Researcher: The site on archaeal large ribosomal subunit protein eL20 mixes lysines and arginine with aromatic and aliphatic side chains, along strands and neighbouring helices. How can an antibody Fv satisfy both kinds of chemistry?

Target: MSEIKIFRIIGNYMKNHKKYLFRKEVRALKEENALEKVLSQITSIGIFRRQISIQEIKEITLDEAQNYLIKELSE

Starting Fv: VH: QVQLQESGPGLVKPSETLSVTCTVSGGDDDFGNFDWGWIRQPPGKGLEWIGSIVLSESAYYNPSLKSRVTISVDTSKNQFSLKLSSVTAADTAVYYCARGERLVDLDSGGPLQVLIEHWGQGTLVTVSS VL: DIQMTQSPSTLSASVGDSVTITCRASQSISGDPAWYQQKPGKAPKLLIYKASSGQSGVPSRFSGSGSGTEFTLTISSLQPDDFATYYCQQSSGYSITFGQGTKLEIK

A model of the two together, with the target as the first chain:
């Protein structure tokens, strides 16, 4: 039985020659599913996938996701 | 790891122009990726943002200082500079240069803020006769 | 332009205490403010913001909350290293405003 996990995805995208940071926490069964959710959200605002760079994807705990002042992912 | 270093005269006469230069080394050298800012702190007082420059856009200035402030970039030297005209004793402060990164909120689709993780060490500029 | 007002200006506490610092915006801001810690003679250090990348070494005892115009930084189980001055910062529209600072002193 698969369980839903929480993934934190950190990255940036380029728009008009400037870098914009994003950090998103998503529920998904697998890392690939989490990544696709984030990529789809970014492309929906008009950013092409080639403009997106993923820096880190990490499975996190519920406690980590609930803290508004979230620790650096250091594991 | 990006490093920022302020340089300039430590003493400026009233009514003259205060000038400080920030030299950027290490890290991501593409000046277009970031907001390049100046923040000051009078001795024993709080932080005051002076302004920032974004290479692909224009400069953004603190409204209270806007009429006296110019920020410029020299990408060939990896430097950006602050000029503050018509100074008085009230402009005595530690001047910090800083690199800001823009954070966006994917849920709202709008900008959230500029985060300043990288600061210079600061340089004291005293305005005195 | 958005004003940020911190309270209290000075806060005295002992090691092991929990403290709360409040930052009020003059109008509703999108997202949460960033918080900075500054020790004497040093540049400010970015502590935390909602949805940050690149910050590291911030202990979990630092937490924030709030929305709209009222925001708090809570530091639980104070350690000696936490006695410093704290600033909130907003940058809606990419213009930056700091609160006036809160000095956290050892009692």
């Amino acid at each position: 039985m698969s369980e839903i996990k929480i993934f934190r995805i950190i990255g940036n995208y380029m728009k008009n020659h400037k870098k914009y940071l994003f950090r998103k926490e998503v529920r998904a069964l697998k890392e690939e599913n989490a990544l696709e959710k984030v990529l789809s959200q970014i492309t929906s605002i008009g950013i092409f996938r080639r403009q997106i760079s993923i820096q880190e994807i990490k499975e996190i705990t519920l406690d980590e996701a609930q803290n508004y002042l979230i620790k650096e992912l250091s594991e | 790891q990006v490093q920022l270093q302020e340089s300039g005269p430590g003493l400026v006469k009233p009514s003259e122009t205060l000038s400080v230069t920030c030299t950027v080394s290490g890290g991501d050298d593409d000046f277009g990726n970031f907001d390049w800012g100046w923040i000051r702190q009078p001795p024993g007082k709080g932080l005051e943002w002076i302004g920032s420059i974004v290479l692909s856009e224009s400069a953004y200035y603190n409204p209270s200082l806007k009429s006296r402030v110019t920020i410029s970039v020299d990408t060939s030297k990896n430097q950006f500079s602050l000029k503050l005209s018509s100074v008085t004793a009230a402009d005595t402060a530690v001047y910090y240069c800083a690199r800001g990164e823009r954070l966006v909120d994917l849920d709202s689709g709008g900008p959230l803020q500029v985060l300043i993780e990288h600061w210079g060490q600061g340089t004291l500029v005293t305005v005195s006769s | 332009d958005i004003q940020m007002t911190q309270s209290p200006s000075t806060l005295s506490a002992s090691v092991g205490d929990s403290v709360t610092i409040t930052c009020r915006a003059s109008q509703s801001i999108s997202g949460d403010p960033a918080w900075y810690q500054q020790k004497p003679g040093k540049a400010p250090k970015l502590l935390i913001y909602k949805a940050s990348s690149g910050q590291s070494g911030v202990p979990s005892r630092f937490s924030g909350s709030g929305s709209g115009t009222e925001f708090t930084l809570t530091i639980s189980s104070l350690q000696p290293d936490d006695f410093a001055t704290y600033y909130c910062q907003q940058s809606s529209g990419y213009s930056i405003t700091f609160g006036q600072g809160t000095k956290l002193e050892i009692k």

Modeller: Every structure and outcome here is computed, not measured. H: and L: mark the antibody's heavy and light chains, each numbered sequentially; unprefixed residues belong to the target.

Initially, CDR-H3 pairs its backbone with strand residue L21, lays side chains against Y13, Y20, F22 and I42, and forms a salt bridge to K24. CDR-H1 offers aspartates to K18 and K19. Each step is compared with the template, the best design so far.

Researcher: What does H:L55→G + L:S52→G do in CDR-H2 and CDR-L2?

Modeller: It is predicted to be neutral, so the template stays. H:55 has no lasting contact either way, and L:52 merely trades a graze of R23 for one of Q66. The Fv resettles, losing the H:D35 salt bridge to K18 but gaining hydrogen bonds to K19 and N67, which may compensate.

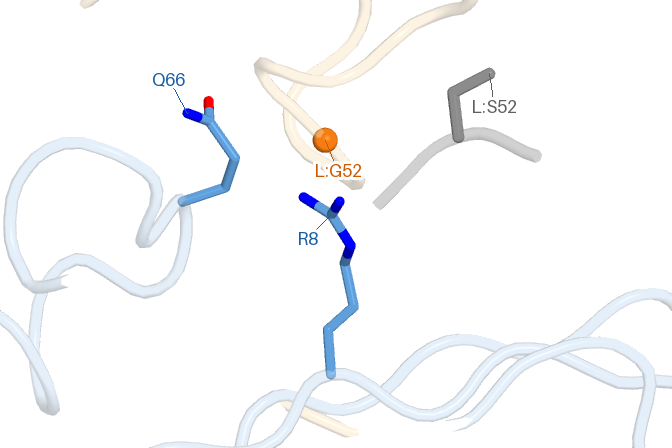
L:S52→G near target R8 and Q66, with the old binder overlaid on the new pose; old side chains are gray, new ones orange and target residues blue. In every panel, a dashed line is a polar contact in that particular model; only those that persist from model to model count as bonds in the text.

Researcher: And H:R102→F + L:K50→R, in CDR-H3 and CDR-L2?

Modeller: Computed binding goes down, and neither change is kept. Phenylalanine preserves the contacts with K18, Y20 and L21 without placing a positive charge beside K18. However, L:R50 gives up the lysine's contact with Y68 and approaches R23, plausibly introducing another repulsion. K18 also switches its salt bridge from H:D35 to H:E57.

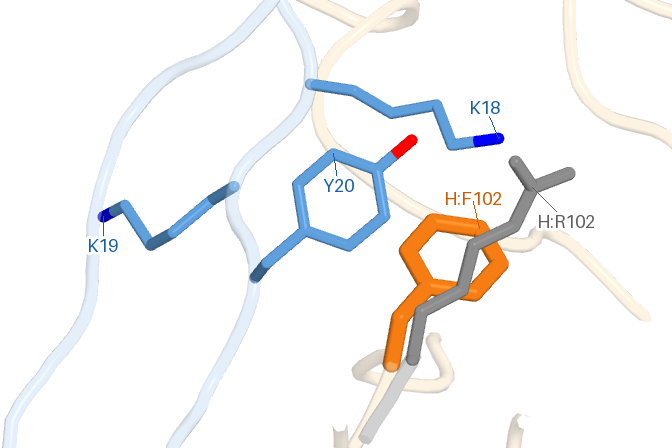
H:R102→F with target K18, K19 and Y20.

Researcher: What about H:N33→A in CDR-H1 + H:R102→I?

Modeller: This is superior by the score and becomes the template. H:N33 lay against K19 and hydrogen-bonded to the K18 backbone; in the adjusted pose, alanine pairs backbone to backbone with K19. Isoleucine retains the Y20 contact and L21 backbone bond while removing the like charge near K18. That relief may help, but neither change is isolated, and the phenylalanine variant also removed the charge without a net gain.

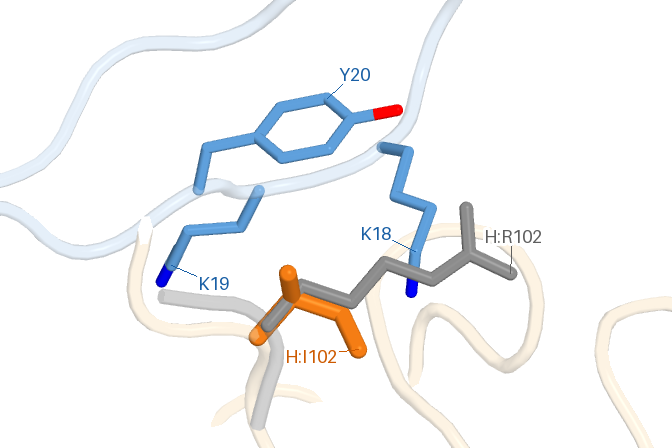
H:R102→I with target K18, K19 and Y20.

Researcher: How does H:L55→V + H:L115→R fare?

Modeller: It brings a large predicted loss and is dropped. H:L55 had no stable contact, and H:L115 in CDR-H3 only brushed L21. The variant cannot be placed reliably, so its contacts are unknown. Since H:55 tolerated glycine, arginine near this positive patch is the likelier suspect.

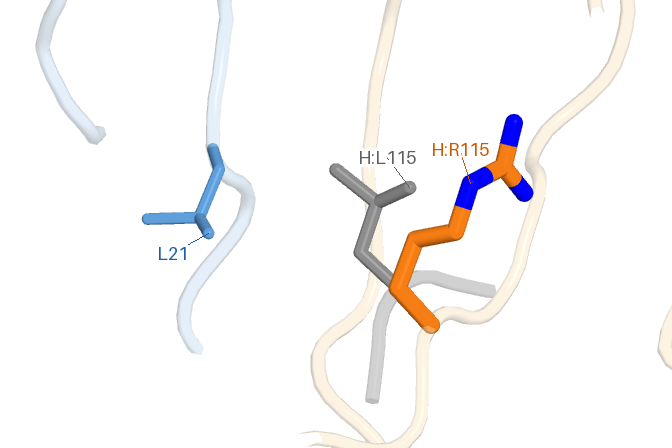
H:L115→R with target L21.

Researcher: Suppose we take H:L103→P + H:L115→W, both in CDR-H3.

Modeller: The pair is far inferior by the score, leaving the template unchanged. H:L103 rested against L21 and F22, and now no trustworthy pose emerges. Proline could distort the backbone between the residues that bond to L21, while tryptophan could crowd the edge of the interface.

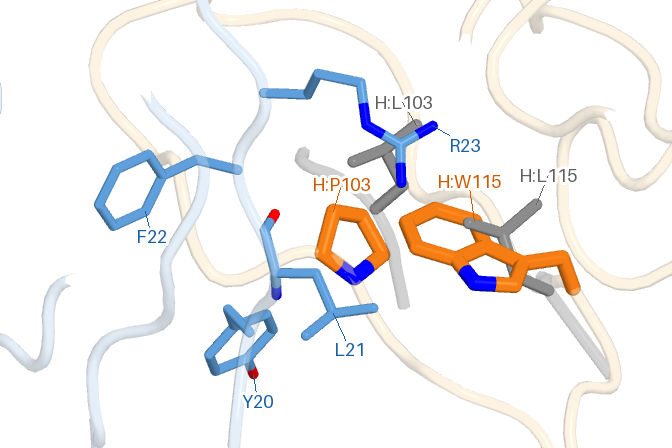
H:L103→P + H:L115→W overlaid on the earlier pose, with target Y20, L21, F22 and R23.

Researcher: What follows from H:G32→D + L:S30→G, in CDR-H1 and CDR-L1?

Modeller: Computed binding holds about level, and the pair is not adopted. Aspartate only skims H17 and K18, as glycine did, and L:30 stays unengaged. Repositioning adds an H:D29 salt bridge to K19 and an L:S53 hydrogen bond to R23, but also brings positive L:K50 near R23, perhaps offsetting them.

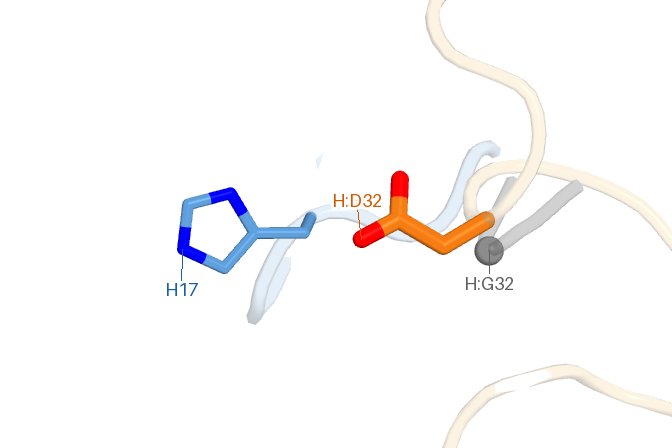
H:G32→D with target H17.

Researcher: And H:D35→Y + H:V104→G, in CDR-H1 and CDR-H3?

Modeller: They are predicted to be strongly deleterious, so both are discarded. No dependable complex is modelled. Tyrosine cannot replace the aspartate's salt bridge to K18, and glycine lacks the side chain that met Y13 and Y20. Its flexibility might also loosen the backbone pairing with L21.

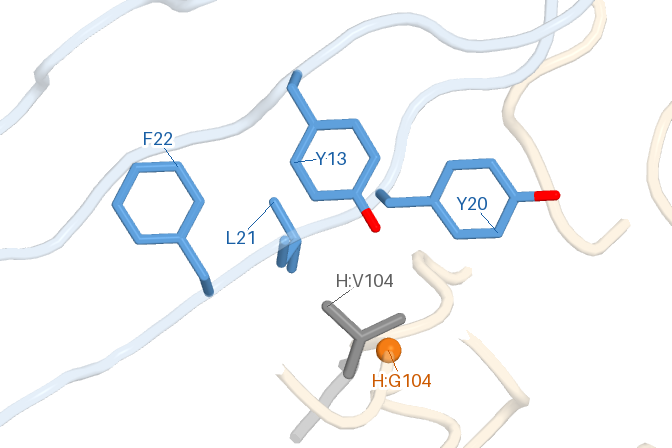
H:V104→G overlaid on the earlier pose, with target Y13, Y20, L21 and F22.

Researcher: How about H:L106→I + H:D107→N, further along CDR-H3?

Modeller: Computed binding falls sharply, and the template stands. Leucine nestled among F22, K24, Q41 and I42, while aspartate bridged to K24 and hydrogen-bonded to Q41. Neither replacement holds a stable contact, and H:F34 leaves K19 as the Fv moves. These similar-looking residues alter branching and remove a charge, either of which may matter here.

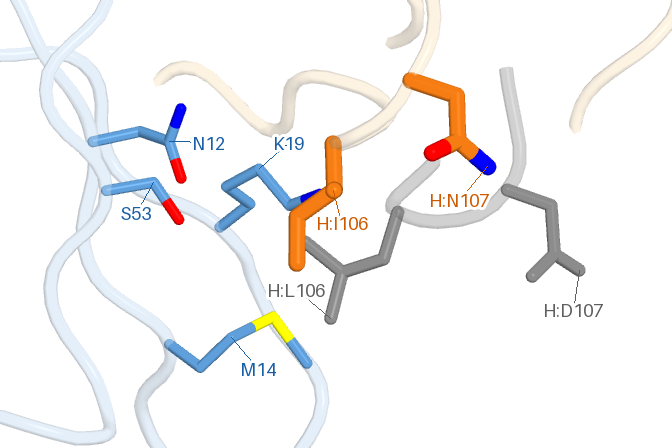
H:L106→I + H:D107→N, with the old binder overlaid on the new pose and target N12, M14, K19 and S53 drawn.

Researcher: What happens with H:A33→L + H:V104→I?

Modeller: The predicted loss is large, and neither is retained. Both original residues made backbone bonds, to K19 and L21 respectively, and the variant has no credible placement. Backbone pairing brings chains close, so there may be little room for the added bulk at one or both positions.

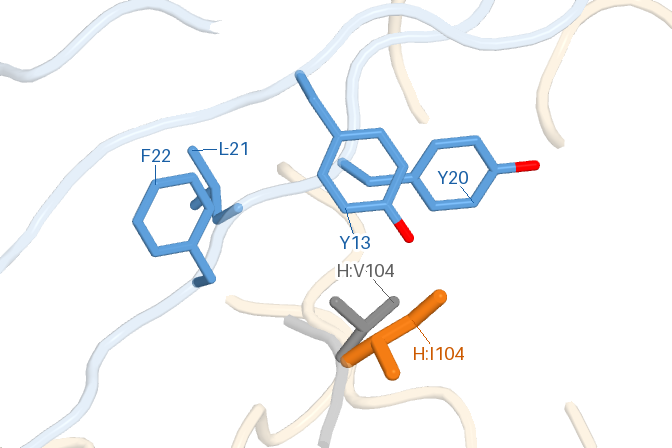
H:V104→I overlaid on the earlier pose, with target Y13, Y20, L21 and F22.

Researcher: Consider H:L103→I + L:G54→Y, the latter in CDR-L2.

Modeller: That is much inferior by the score and is set aside. Isoleucine keeps L21 but loses F22, while tyrosine leans on R23, which glycine hardly reached. The pose changes, H:I102 meets K18, and H:E57 replaces H:D35 as that lysine's partner. Leucine may span L21 and F22 better, though the tyrosine could also be responsible.

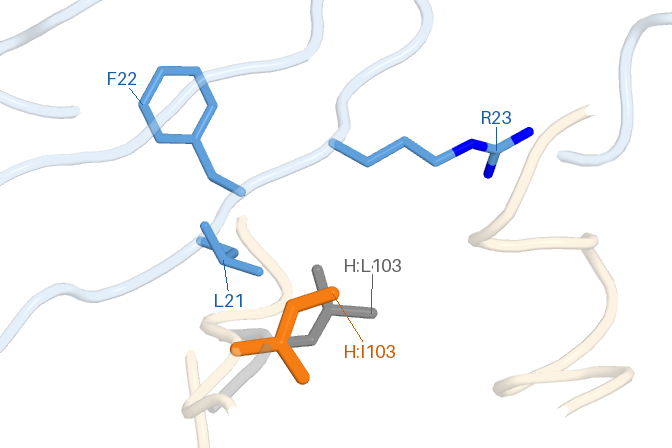
H:L103→I with target L21, F22 and R23.

Researcher: What of H:D35→F + L:S53→N?

Modeller: The combination is predicted to be deleterious, so the template remains. Phenylalanine loses the K18 salt bridge and finds no replacement contact. In CDR-L2, serine hydrogen-bonded to R8; asparagine makes a backbone hydrogen bond there and adds contact with Q66. The missing acid seems the likelier cost, consistent with the tyrosine variant.

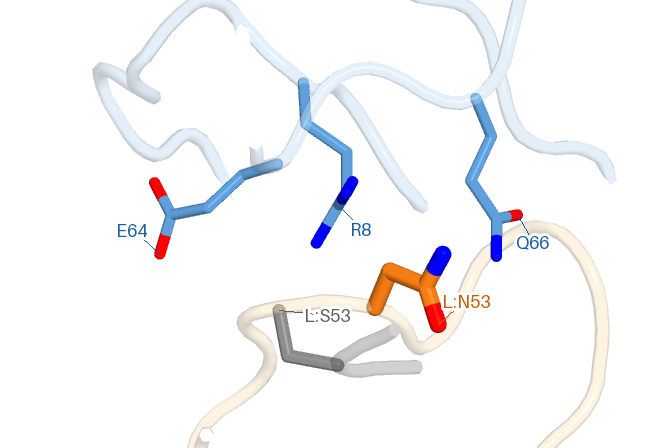
L:S53→N with target R8, E64 and Q66.

Researcher: And H:D30→N in CDR-H1 + H:L106→F?

Modeller: Computed binding drops steeply, and the pair is rejected. H:D30 only grazed H17, whereas H:L106 sat between the strand at F22 and the helix at Q41 and I42. With the variant's pose unresolved, I can only infer that a rigid ring fits that space poorly.

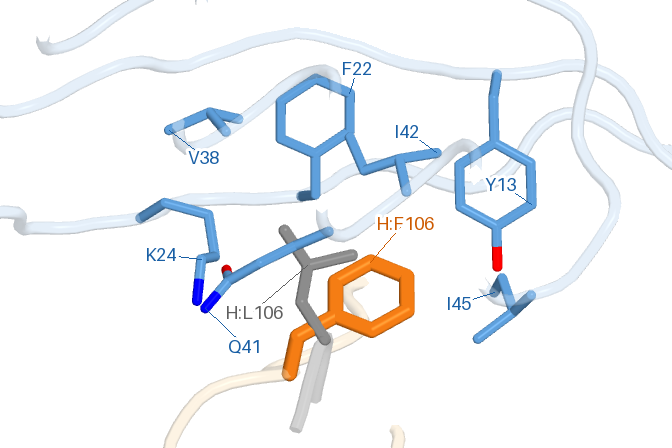
H:L106→F with target Y13, F22, K24, V38, Q41, I42 and I45.

Researcher: What does H:V54→D + L:S52→A give, in CDR-H2 and CDR-L2?

Modeller: A roughly neutral prediction, with no update to the template. Aspartate turns valine's nonpolar contact with K18 into a salt bridge, and H:D29 gains one to K19 as the pose adjusts. L:52 leaves Q66 and just brushes R23. Exposed charges give up water to pair, which may explain why extra bridges bring no clear benefit.

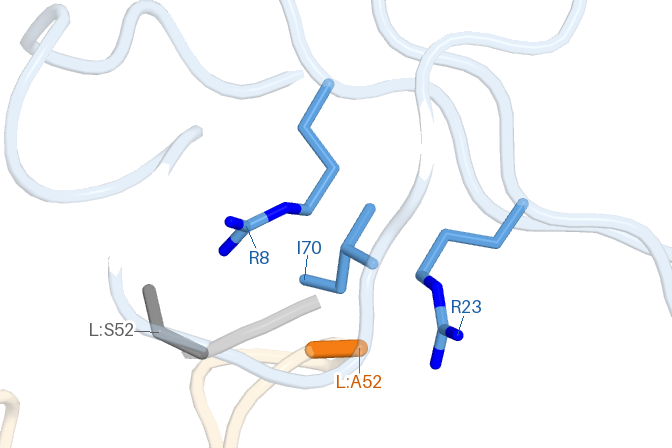
L:S52→A, with the old binder overlaid on the new pose and target R8, R23 and I70 drawn.

Researcher: How does H:G32→D + H:P111→V compare?

Modeller: It is a predicted gain, and both changes enter the template. The Fv settles differently, with aspartate resting against H17, which glycine only skimmed. H:111 in CDR-H3 has no persistent contact before or after. The same aspartate was in a neutral pair earlier, so removing proline may help through loop shape, but the contacts do not establish that.

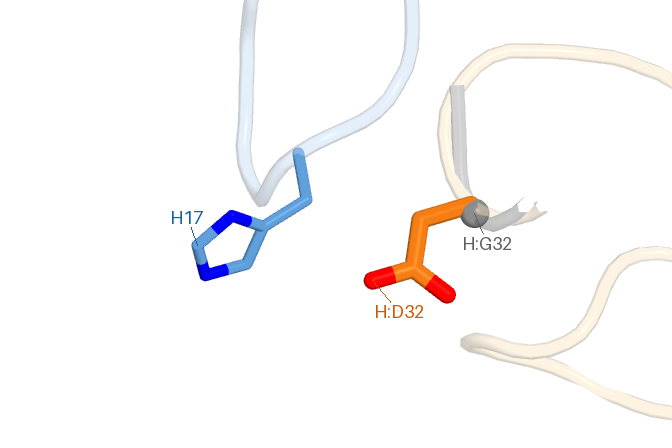
H:G32→D with target H17.

Researcher: What about H:Q113→V in CDR-H3 + L:Y49→D in the framework?

Modeller: They are inferior by the score and are left out. H:113 is unengaged in both forms. The tyrosine lightly touched K58, L69, I70 and E72, and aspartate loses these contacts in a displaced pose. An acid may be unwelcome near E72, although such faint contacts explain little.

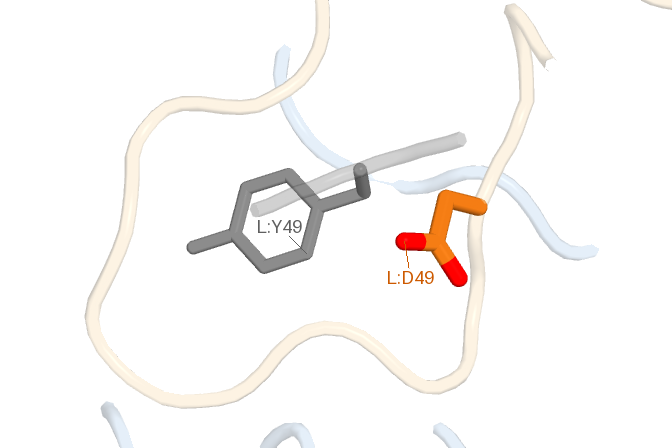
L:Y49→D, with the old binder overlaid on the new pose and no target residue near enough to draw.

Researcher: And H:E101→F + H:L103→D, within CDR-H3?

Modeller: The prediction is severely deleterious, so neither carries forward. Glutamate bridged to K19 and lay against L21, while leucine covered L21 and F22. No convincing pose remains. The changes remove an acid from beside a lysine and put one against a nonpolar surface, both plausible mismatches.

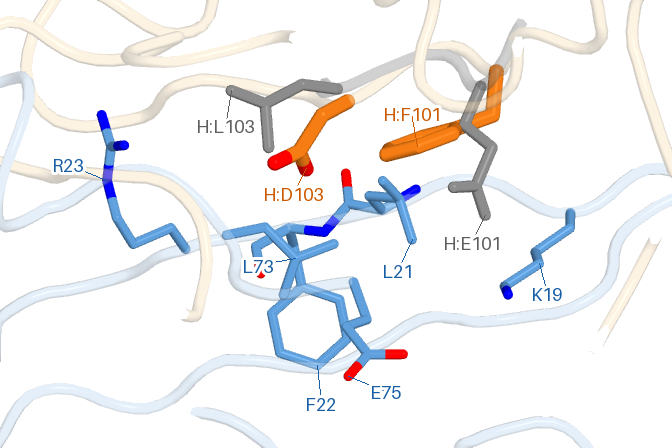
H:E101→F + H:L103→D overlaid on the earlier pose, with target K19, L21, F22, R23, L73 and E75.

Researcher: What comes of H:F34→Y in CDR-H1 + L:Y49→T?

Modeller: Computed binding is essentially unchanged, as is the template. Either ring at H:34 lies against K19. With some repositioning, L:T49 replaces tyrosine's glancing contacts with backbone bonds to I70 and E72, suggesting that a ring is dispensable there.

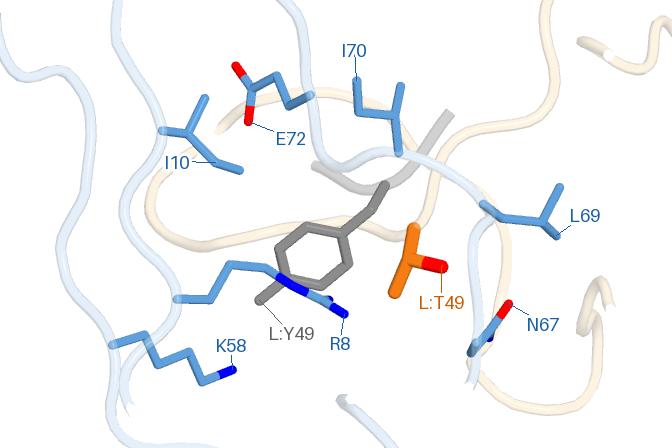
L:Y49→T with target R8, I10, K58, N67, L69, I70 and E72.

Researcher: Which design is best overall?

Modeller: The one carrying H:G32→D + H:N33→A + H:R102→I + H:P111→V. It is far superior to the start by the score, with moderate confidence in its predicted interface.

Sequence: VH: QVQLQESGPGLVKPSETLSVTCTVSGGDDDFDAFDWGWIRQPPGKGLEWIGSIVLSESAYYNPSLKSRVTISVDTSKNQFSLKLSSVTAADTAVYYCARGEILVDLDSGGVLQVLIEHWGQGTLVTVSS VL: DIQMTQSPSTLSASVGDSVTITCRASQSISGDPAWYQQKPGKAPKLLIYKASSGQSGVPSRFSGSGSGTEFTLTISSLQPDDFATYYCQQSSGYSITFGQGTKLEIK

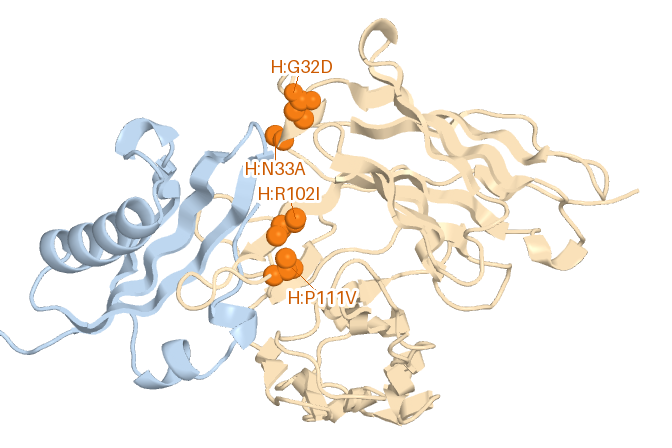
The whole final complex, with the target pale blue, the binder pale orange and side chains that differ from the start as orange spheres.

Researcher: So what does this target want from a binder?

Modeller: The predictions favor backbone pairing with the target strand, through H:A33 at K19 and H:I102 and H:V104 at L21. They favor closely fitted aliphatic side chains: isoleucine at H:102 against Y20, leucine at H:103 over L21 and F22, valine at H:104 against Y13 and Y20, and leucine at H:106 between F22 and I42.

Around that core, they favor acids facing the lysines, H:D35 for K18, H:E101 for K19 and H:D107 for K24, with an aromatic H:34 along K19 and H:D32 beside H17. The light chain's contacts around N67, Y68 and E72 vary between poses and are a less certain guide.

Because changes came in pairs, individual preferences remain inferences. The predictions argue against positive charges near K18 or R23, aromatics in place of those acids, and altered size or branching at H:103, H:104 and H:106, even when a replacement looks conservative.